# Nanobody variants against the chaperone HslO

Target, the Hsp33 family molecular chaperone HslO from Bacillota: MKDYLIRGIDKTGNIRIFVATTTNMVEEARNNHNTSPTATAALGRALTAGSMMGVMMKNEKDRLTLKISGDGPIGTIMIVANNKVEIKGYVDHPYADVPSRDDGKLDVGRLVGSNGTITTIMDLGLKEPYIGQANLVSGEIAEDLATYYVISEQQPSAIGLGVLVDKDISVKAAGGYIIQLLPDVSDEDITKIEEAISKHLQYPL

Starting nanobody (numbered sequentially, not by an antibody scheme): EVQLVESGGGLVQTGDSLRLSCAASGSIYSSDYMAWFRQAPGKQRELVARVFSDGTANYADFAKVRFTISRDTAKQTVYLQMSSLRPEDTAVYYCAVGRILRYYWGQGTQVTVSS

Co-folded model of the target and the binder:
């Protein structure tokens, strides 16, 4: 199945939506870096986020760096993206791993750790790059990025990221979404949107 | 809409305990969480702790041992019990309700920890 990224505005003009499938991208990164299953999930979530954040930039020469530095055994995750879904990423310790959670899911939060920062660096062709930062909250990446948008961008965002690693350690599925309000949306309309999103908040791609 | 009112801040000494309270008016959805953030002078606002409707709580690393978040669903009130306070805990503490696309913030309550 082919990777894709969709960006759009809903019919009422209330939200902008980014949806990506990144299965082939994350599998390629796994092969290039020989990541453990949990490191593949962590790097894959970061790559998926970086792809969607990259297409938010206006100009072809713009560059995003997404840096996630926690106190977990993976070390730093580094993503560089442009606005054409051309992205690369690496981690300090691709062989690092941790036990699965009680529910059988890969424990990205433990691998990344929750003591550290998430940083964005956007080179927009200006004299100085834009740098935004927030403290990590979980190391799960989606929650850390959502907090970053609240603290550093004042743009609350609904964010989901998921990577499913098969028994043979290959990537079975990867993808995510980012949903953000547009300006001047009424409280009633926001409530309807939030109710609709909450029905699907827990479903990774 | 949601309105939030914090209370319980003040001046205390190193090693003291303090309990912050935040009462919410308006509707709190089951998908919302309630949280405490803090902001020291010249620093970025940072998450201290949050609690979801099912009682699950998350803590910043600096808060994991010394602070406890709890909520009273009937009163729509969230608490932050702070113990073993240190001068670096000095900040304005903000109550928040995190909704998927919006945050609601209280006015903040000052906590000052002297040596």
């Amino acid at each position: 199945m082919k990777d894709y990224l969709i960006r759009g505005i809903d019919k009422t003009g209330n939200i902008r939506i980014f949806v990506a499938t990144t299965t082939n991208m994350v599998e390629e990164a796994r092969n290039n870096h020989n990541t453990s299953p949990t490191a593949t999930a962590a790097l894959g979530r970061a790559l998926t986020a970086g792809s969607m954040m990259g297409v938010m930039m206006k100009n072809e020469k713009d560059r995003l760096t997404l840096k996630i530095s926690g106190d977990g055994p993976i070390g730093t995750i580094m993503i560089v993206a442009n606005n054409k879904v051309e992205i690369k990423g690496y981690v300090d310790h691709p062989y690092a791993d941790v036990p699965s959670r009680d529910d059988g899911k890969l424990d990205v939060g433990r691998l990344v750790g929750s003591n550290g920062t998430i940083t964005t660096i956007m080179d927009l062709g200006l004299k100085e790059p834009y740098i935004g930062q927030a403290n990590l909250v979980s190391g799960e990446i989606a929650e850390d990025l959502a907090t970053y948008y609240v603290i550093s961008e004042q743009q609350p965002s609904a964010i989901g990221l998921g990577v499913l690693v098969d028994k043979d350690i290959s990537v079975k599925a990867a993808g995510g979404y980012i949903i953000q309000l547009l300006p001047d949306v009424s409280d009633e309309d926001i409530t309807k949107i939030e109710e609709a999103i909450s029905k699907h908040l827990q479903y990774p791609l | 809409e949601v309105q939030l009112v914090e209370s319980g801040g003040g001046l205390v000494q190193t090693g003291d305990s303090l309990r912050l309270s935040c009462a919410a008016s308006g509707s709190i959805y089951s998908s919302d969480y309630m949280a405490w953030f803090r902001q020291a002078p010249g620093k970025q606002r940072e998450l201290v702790a949050r609690v979801f409707s099912d009682g699950t709580a998350n803590y910043a690393d600096f808060a994991k041992v010394r602070f406890t978040i709890s909520r009273d669903t009937a009163k729509q009130t969230v608490y932050l019990q702070m113990s073993s306070l240190r001068p670096e805990d000095t900040a304005v503490y903000y109550c928040a309700v995190g909704r998927i696309l919006r945050y609601y913030w209280g006015q903040g309550t000052q906590v000052t920890v002297s040596s």

All structures and outcomes here were computed, not measured in an assay.

## 1. R50Y and Y103F

With R50Y in CDR2 and Y103F in CDR3, the nanobody was predicted to bind more weakly than the starting design, which remained the working design. Arg50's salt bridge to target Glu143 became a hydrogen bond, and Tyr50 also touched target Leu205. Phe103 kept Tyr103's contact with target Val150 but lost Pro156. Either loss could have outweighed the new packing.

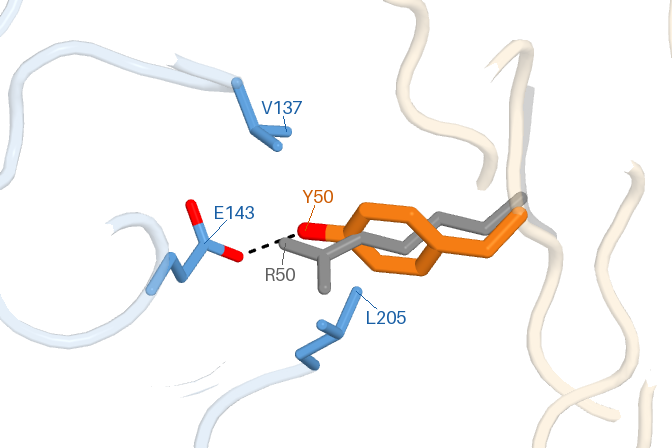
R50Y with target Val137, Glu143 and Leu205; the old side chain is gray, the new one orange and target residues blue. Only one of the repeated predictions is pictured each time, with dashes for its possible hydrogen bonds; only those that persist from model to model count as bonds in the text.

## 2. R50D and R99L

R50D with R99L in CDR3 probably left the nanobody binding much less tightly. No reliable pose emerged. Asp50 would put a negative charge beside target Glu143, while Leu99 removed an arginine that had rested against target Glu194. Both changes plausibly suited these acidic sites poorly.

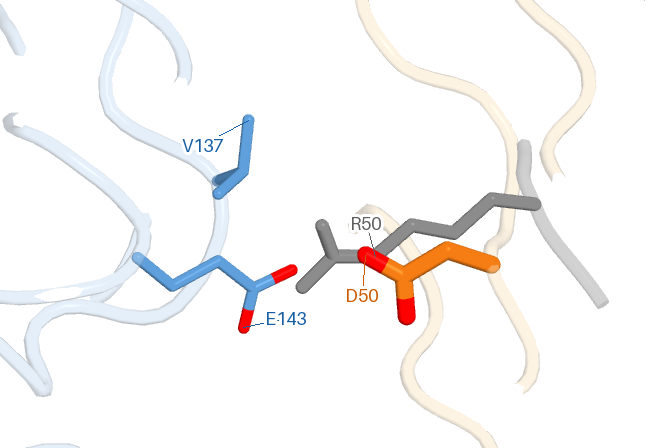
R50D with target Val137 and Glu143.

## 3. R102Y

The model suggested that R102Y in CDR3 lowered affinity sharply, and the binding mode became uncertain. Arg102 had formed salt bridges with target Asp187 and Glu194, hydrogen-bonded to Thr191 and lain against Ile190. A neutral ring cannot pair with two carboxylates in that way, which likely explains the loss.

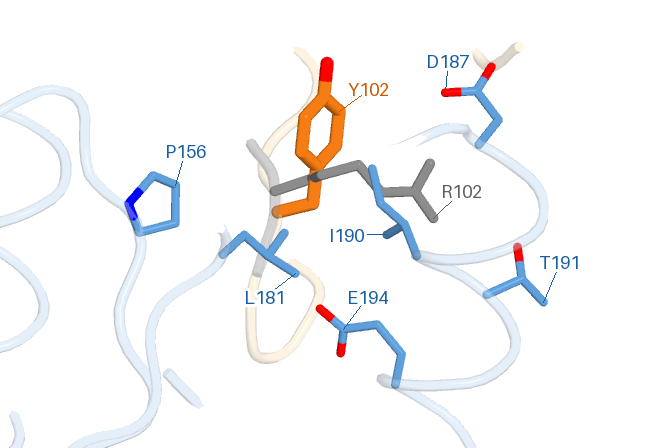
R102Y with target Asp187, Ile190, Thr191 and Glu194.

## 4. I100R and L101S

The predicted effect of I100R and L101S, both in CDR3, was strongly detrimental, with no dependable complex. Ile100 had contacted target Ala158, Glu194 and Ile197, and Leu101 had nestled among Ile179, Leu181, Ile193 and Ile197. A charged residue and a small polar one were presumably poor fits for this largely hydrophobic patch.

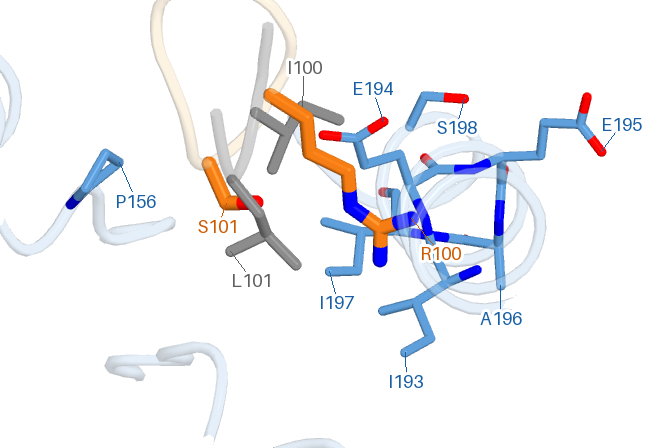
I100R and L101S laid onto the earlier pose, with target Ile193, Glu194 and Ile197.

## 5. S31Y

The variant with S31Y in CDR1 was predicted to bind about as strongly as the working design and was not kept. Ser31 had only grazed target Ser198, and Tyr31 found no stable partner, so the position appeared peripheral.

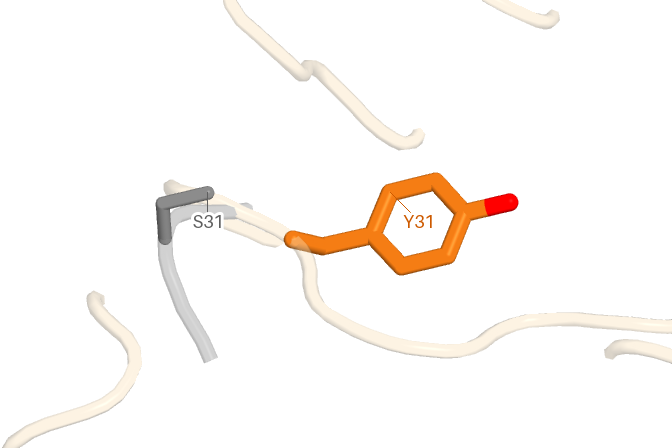
S31Y, with the old binder laid onto the new pose and no target residue close enough to draw.

## 6. Y29L and Y103R

Y29L in CDR1 with Y103R probably left binding far weaker, and the model could not place the nanobody reliably. Tyr29 had only brushed target Thr191, whereas Tyr103 had covered Val150 and Pro156. Putting a charge on that nonpolar surface was the likelier cause, though it was not tested alone.

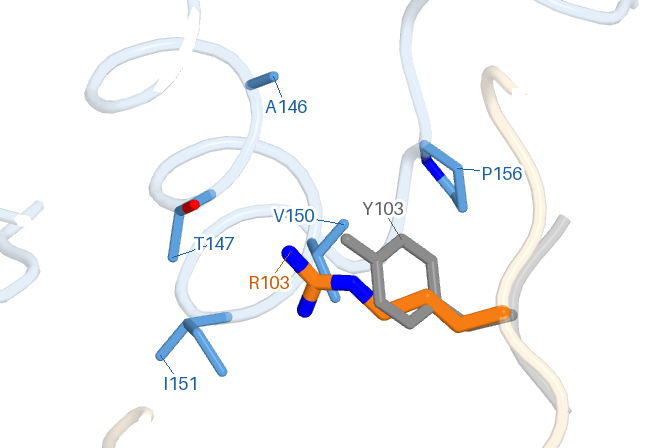
Y103R laid onto the earlier pose, with target Val150, Ile151 and Pro156.

## 7. R50H

The model suggested that R50H left affinity much lower than before, without a well-defined pose. Histidine is shorter than arginine and mostly uncharged, so it probably could not sustain the salt bridge to target Glu143.

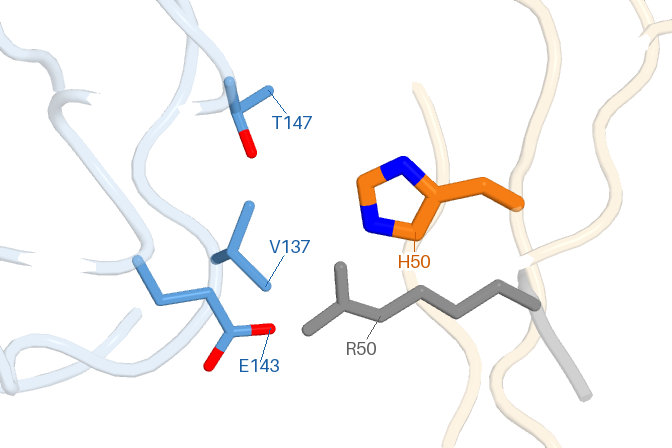
R50H with target Val137, Glu143 and Thr147.

## 8. R99S and Y103I

The computed effect of R99S and Y103I on binding was favorable, and this variant became the working design. Ser99 hydrogen-bonded to target Glu194, which Arg99 had merely leaned on. Ile103 kept both Val150 and Pro156 of the target, consistent with a site that accepts branched hydrocarbon. The binder's Tyr104 and Glu1 backbone gained hydrogen bonds to target Asp187. Neither mutation could be credited alone.

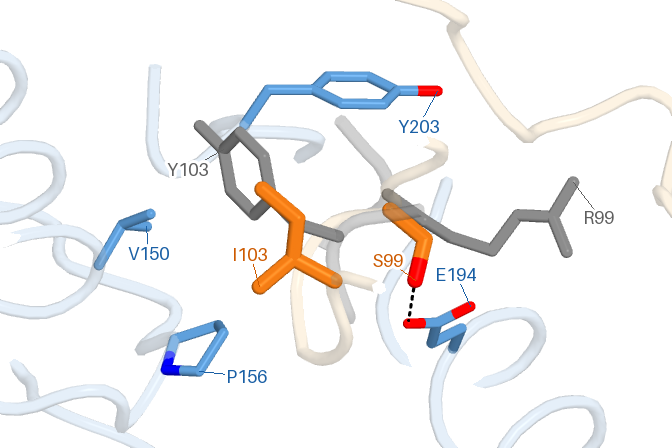
R99S and Y103I with target Val150, Pro156 and Glu194.

## 9. R50Y and S99G

With R50Y and S99G, the nanobody was predicted to bind far more weakly. Arg50 had been only marginally touching target Glu143 in the working design, and Tyr50 lay against Thr147 and Ile151 instead. Gly99 lost the hydrogen bond to target Glu194, and both new bonds to Asp187 disappeared. Glycine may also have loosened CDR3.

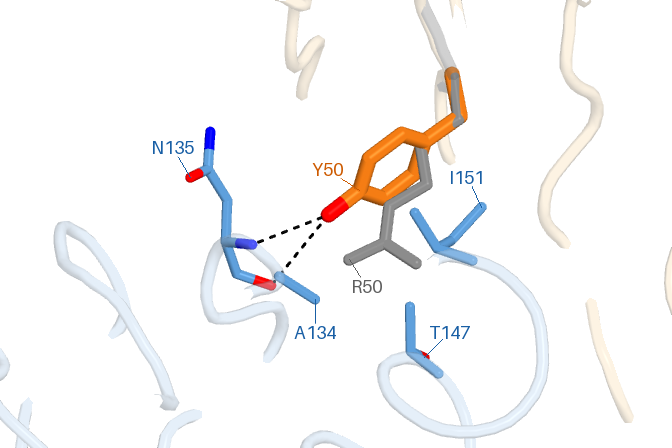
R50Y, with the old binder laid onto the new pose, and target Asn135, Thr147 and Ile151.

## 10. I100V and I103L

I100V and I103L probably left the nanobody binding much less tightly. Val100 kept target Ala158 and added Tyr203, but Leu103 lost Pro156 and scarcely reached Val150. The binder's framework Trp105 also lost Val150. Both mutations preserved hydrophobicity, so side-chain shape seemed to matter.

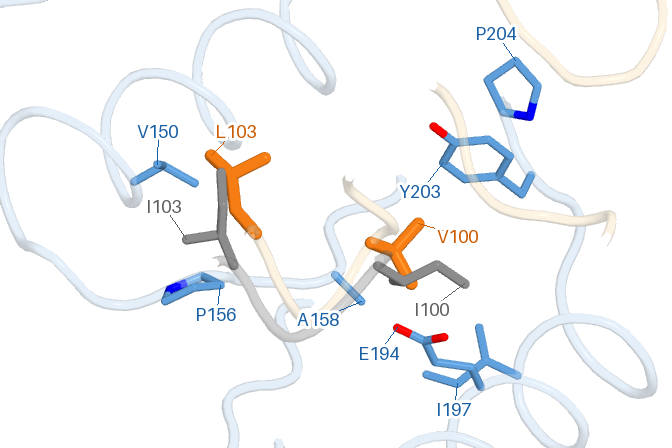
I100V and I103L with target Val150, Pro156, Ala158 and Tyr203.

## 11. G98R

The model suggested that G98R in CDR3 raised affinity, and it was carried forward. Gly98 had made no lasting contact, whereas Arg98 reached far enough to hydrogen-bond to Thr147 on a target helix. The pose shifted: the binder's Tyr33 gained a hydrogen bond to target Glu143, Gln44 gained one to Gln133, and Phe37 met Val137. Some contacts were lost, including binder Ile100 with target Ala158. The benefit may have come from this repositioning as well as from the arginine's own bond.

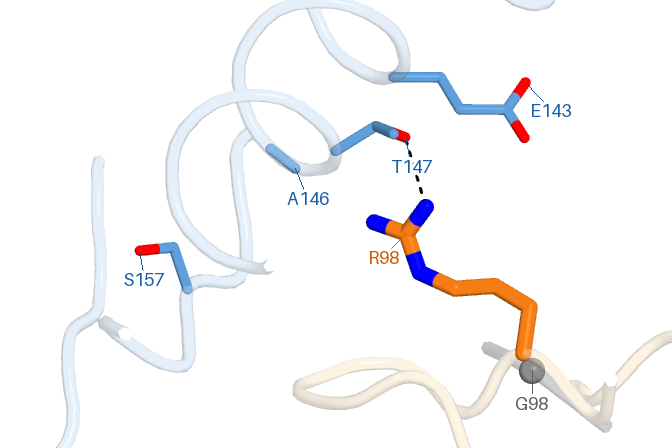
G98R, with the old binder laid onto the new pose, and target Glu143, Ala146, Thr147 and Ser157.

## 12. S99Y and I100H

The predicted effect of S99Y and I100H was strongly detrimental, leaving no trustworthy pose. Ser99 had hydrogen-bonded to target Glu194, and Ile100 had rested on Ile197 and Ser198. Two rings may have crowded CDR3 against this helix, and histidine offered a less hydrophobic surface than isoleucine.

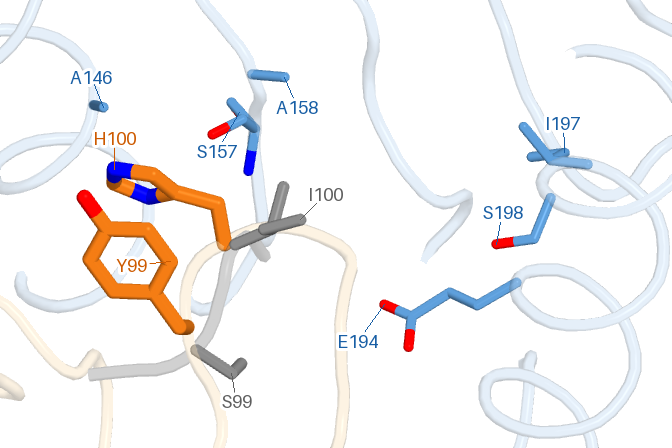
S99Y and I100H with target Glu194, Ile197 and Ser198.

## 13. R98H

The R98H variant was predicted to bind far more weakly than the working design. His98 lost the hydrogen bond to target Thr147 and only skimmed Val150. The contacts with target Glu143, Val137 and Gln133 that had arrived with Arg98 also vanished, suggesting that the long arginine supported the shifted pose.

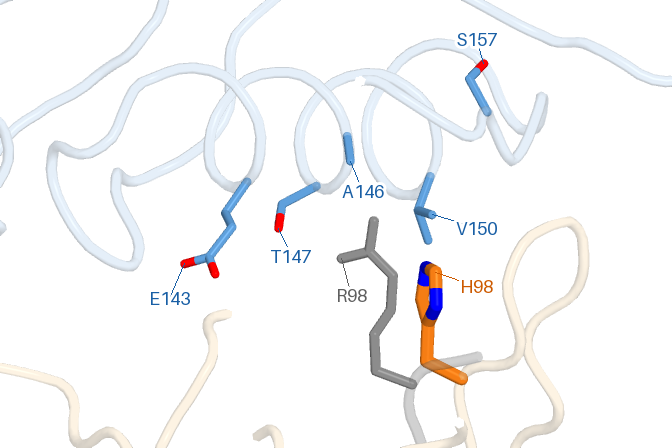
R98H with target Glu143, Thr147 and Val150.

## 14. S99A and Y104H

S99A with Y104H in CDR3 probably left the nanobody binding more tightly, and both joined the working design. Ala99 gave up serine's hydrogen bond to target Glu194, while the binder's Arg102 gained a salt bridge and a backbone hydrogen bond to that residue. Alanine may have freed the carboxylate for this partner. Neither Tyr104 nor His104 held a steady target contact, so the contacts did not reveal that mutation's role.

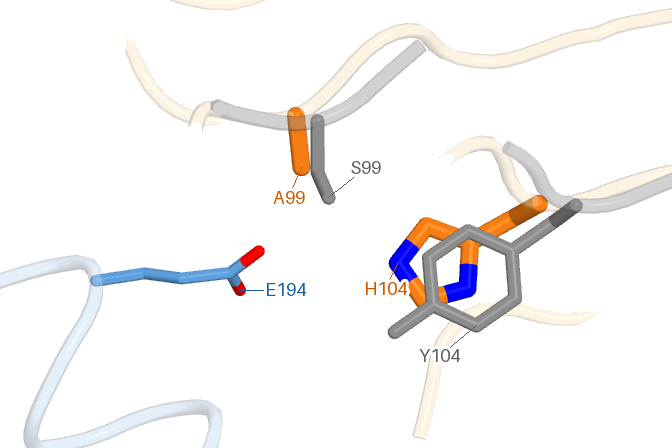
S99A and Y104H with target Glu194.

## 15. R98Y and A99S

The model suggested that R98Y and A99S left affinity far lower, and it found no convincing pose. The mutations removed Arg98's bond to target Thr147 and restored serine beside Glu194. Ser99 had been tolerated earlier, so replacing the flexible, charged arginine with a ring was the likelier cause.

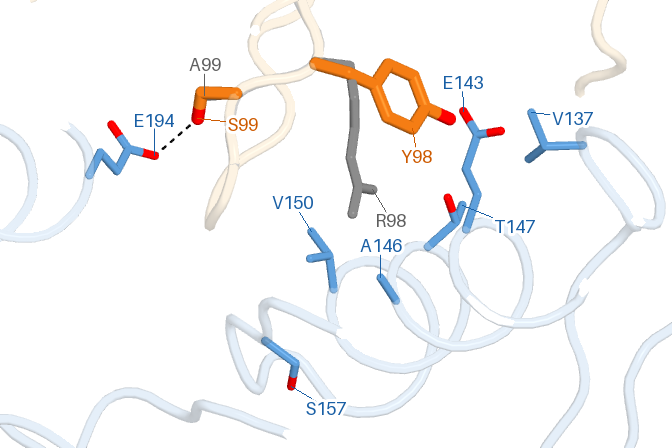
R98Y and A99S with target Glu143, Thr147 and Glu194.

## 16. Y33W and R98K

The computed effect of Y33W in CDR1 with R98K was strongly detrimental. Trp33, lacking tyrosine's hydroxyl, lost the hydrogen bond to target Glu143. Lys98 kept the positive charge but lost Thr147, making only slight contact with Val150 and Ser157. Framework contacts with target Gln133, Asn135 and Val137 went too. Charge alone may not suffice at position 98, although Trp33 confounded the comparison.

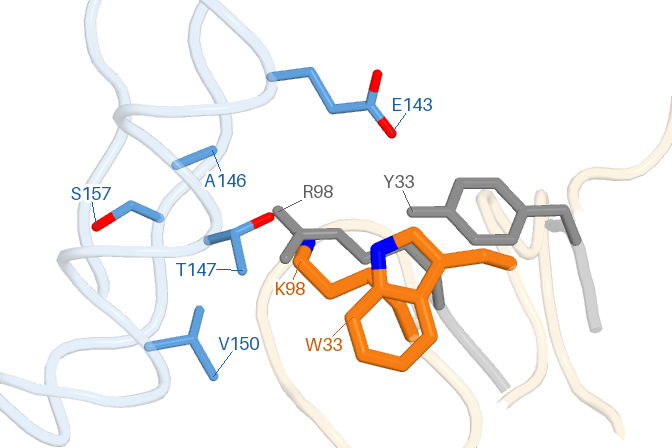
Y33W and R98K with target Glu143, Thr147, Val150 and Ser157.

## What the target wants from a binder

The best design was variant 14, carrying G98R, R99A, Y103I and Y104H relative to the start. It was predicted to bind far more strongly, with a confidently modelled interface.

Final sequence: EVQLVESGGGLVQTGDSLRLSCAASGSIYSSDYMAWFRQAPGKQRELVARVFSDGTANYADFAKVRFTISRDTAKQTVYLQMSSLRPEDTAVYYCAVRAILRIHWGQGTQVTVSS

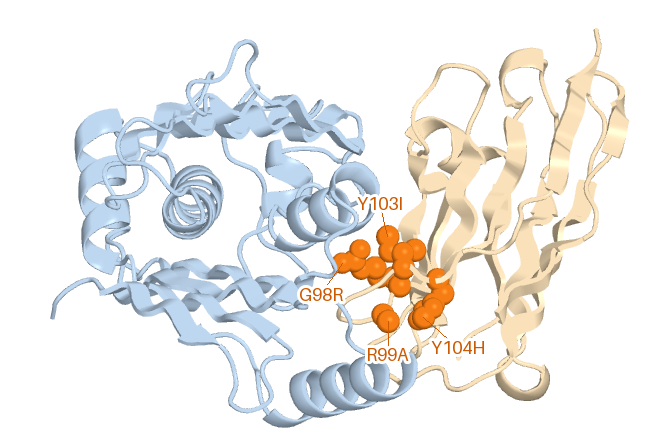
The final complex, with the target pale blue, the binder pale orange and side chains that differ from the start as orange spheres.

The predictions favored a CDR3 with a hydrophobic center flanked by arginines. Ile100 and Leu101 covered the target surface around Ile197, with Leu101 also reaching Ile193 and pairing backbone to backbone with strand residue Ser157. Ile103 and framework Trp105 lay on the target's Val150 and Ile151 patch. Arg102 bridged target Asp187 and Glu194, and Arg98 hydrogen-bonded to Thr147. Outside CDR3, the binder's Arg50 and Tyr33 supplied a positive charge and a hydroxyl to target Glu143. Position 99 did best with a small side chain, alanine or serine.

The predictions disfavored replacing Arg50, Arg98 or Arg102, each of which was costly to mutate on its own. With less certainty, because the mutations came in pairs, they also argued against polar or charged residues at 100, 101 and 103, glycine or bulky residues at 99, and even conservative swaps of the two isoleucines.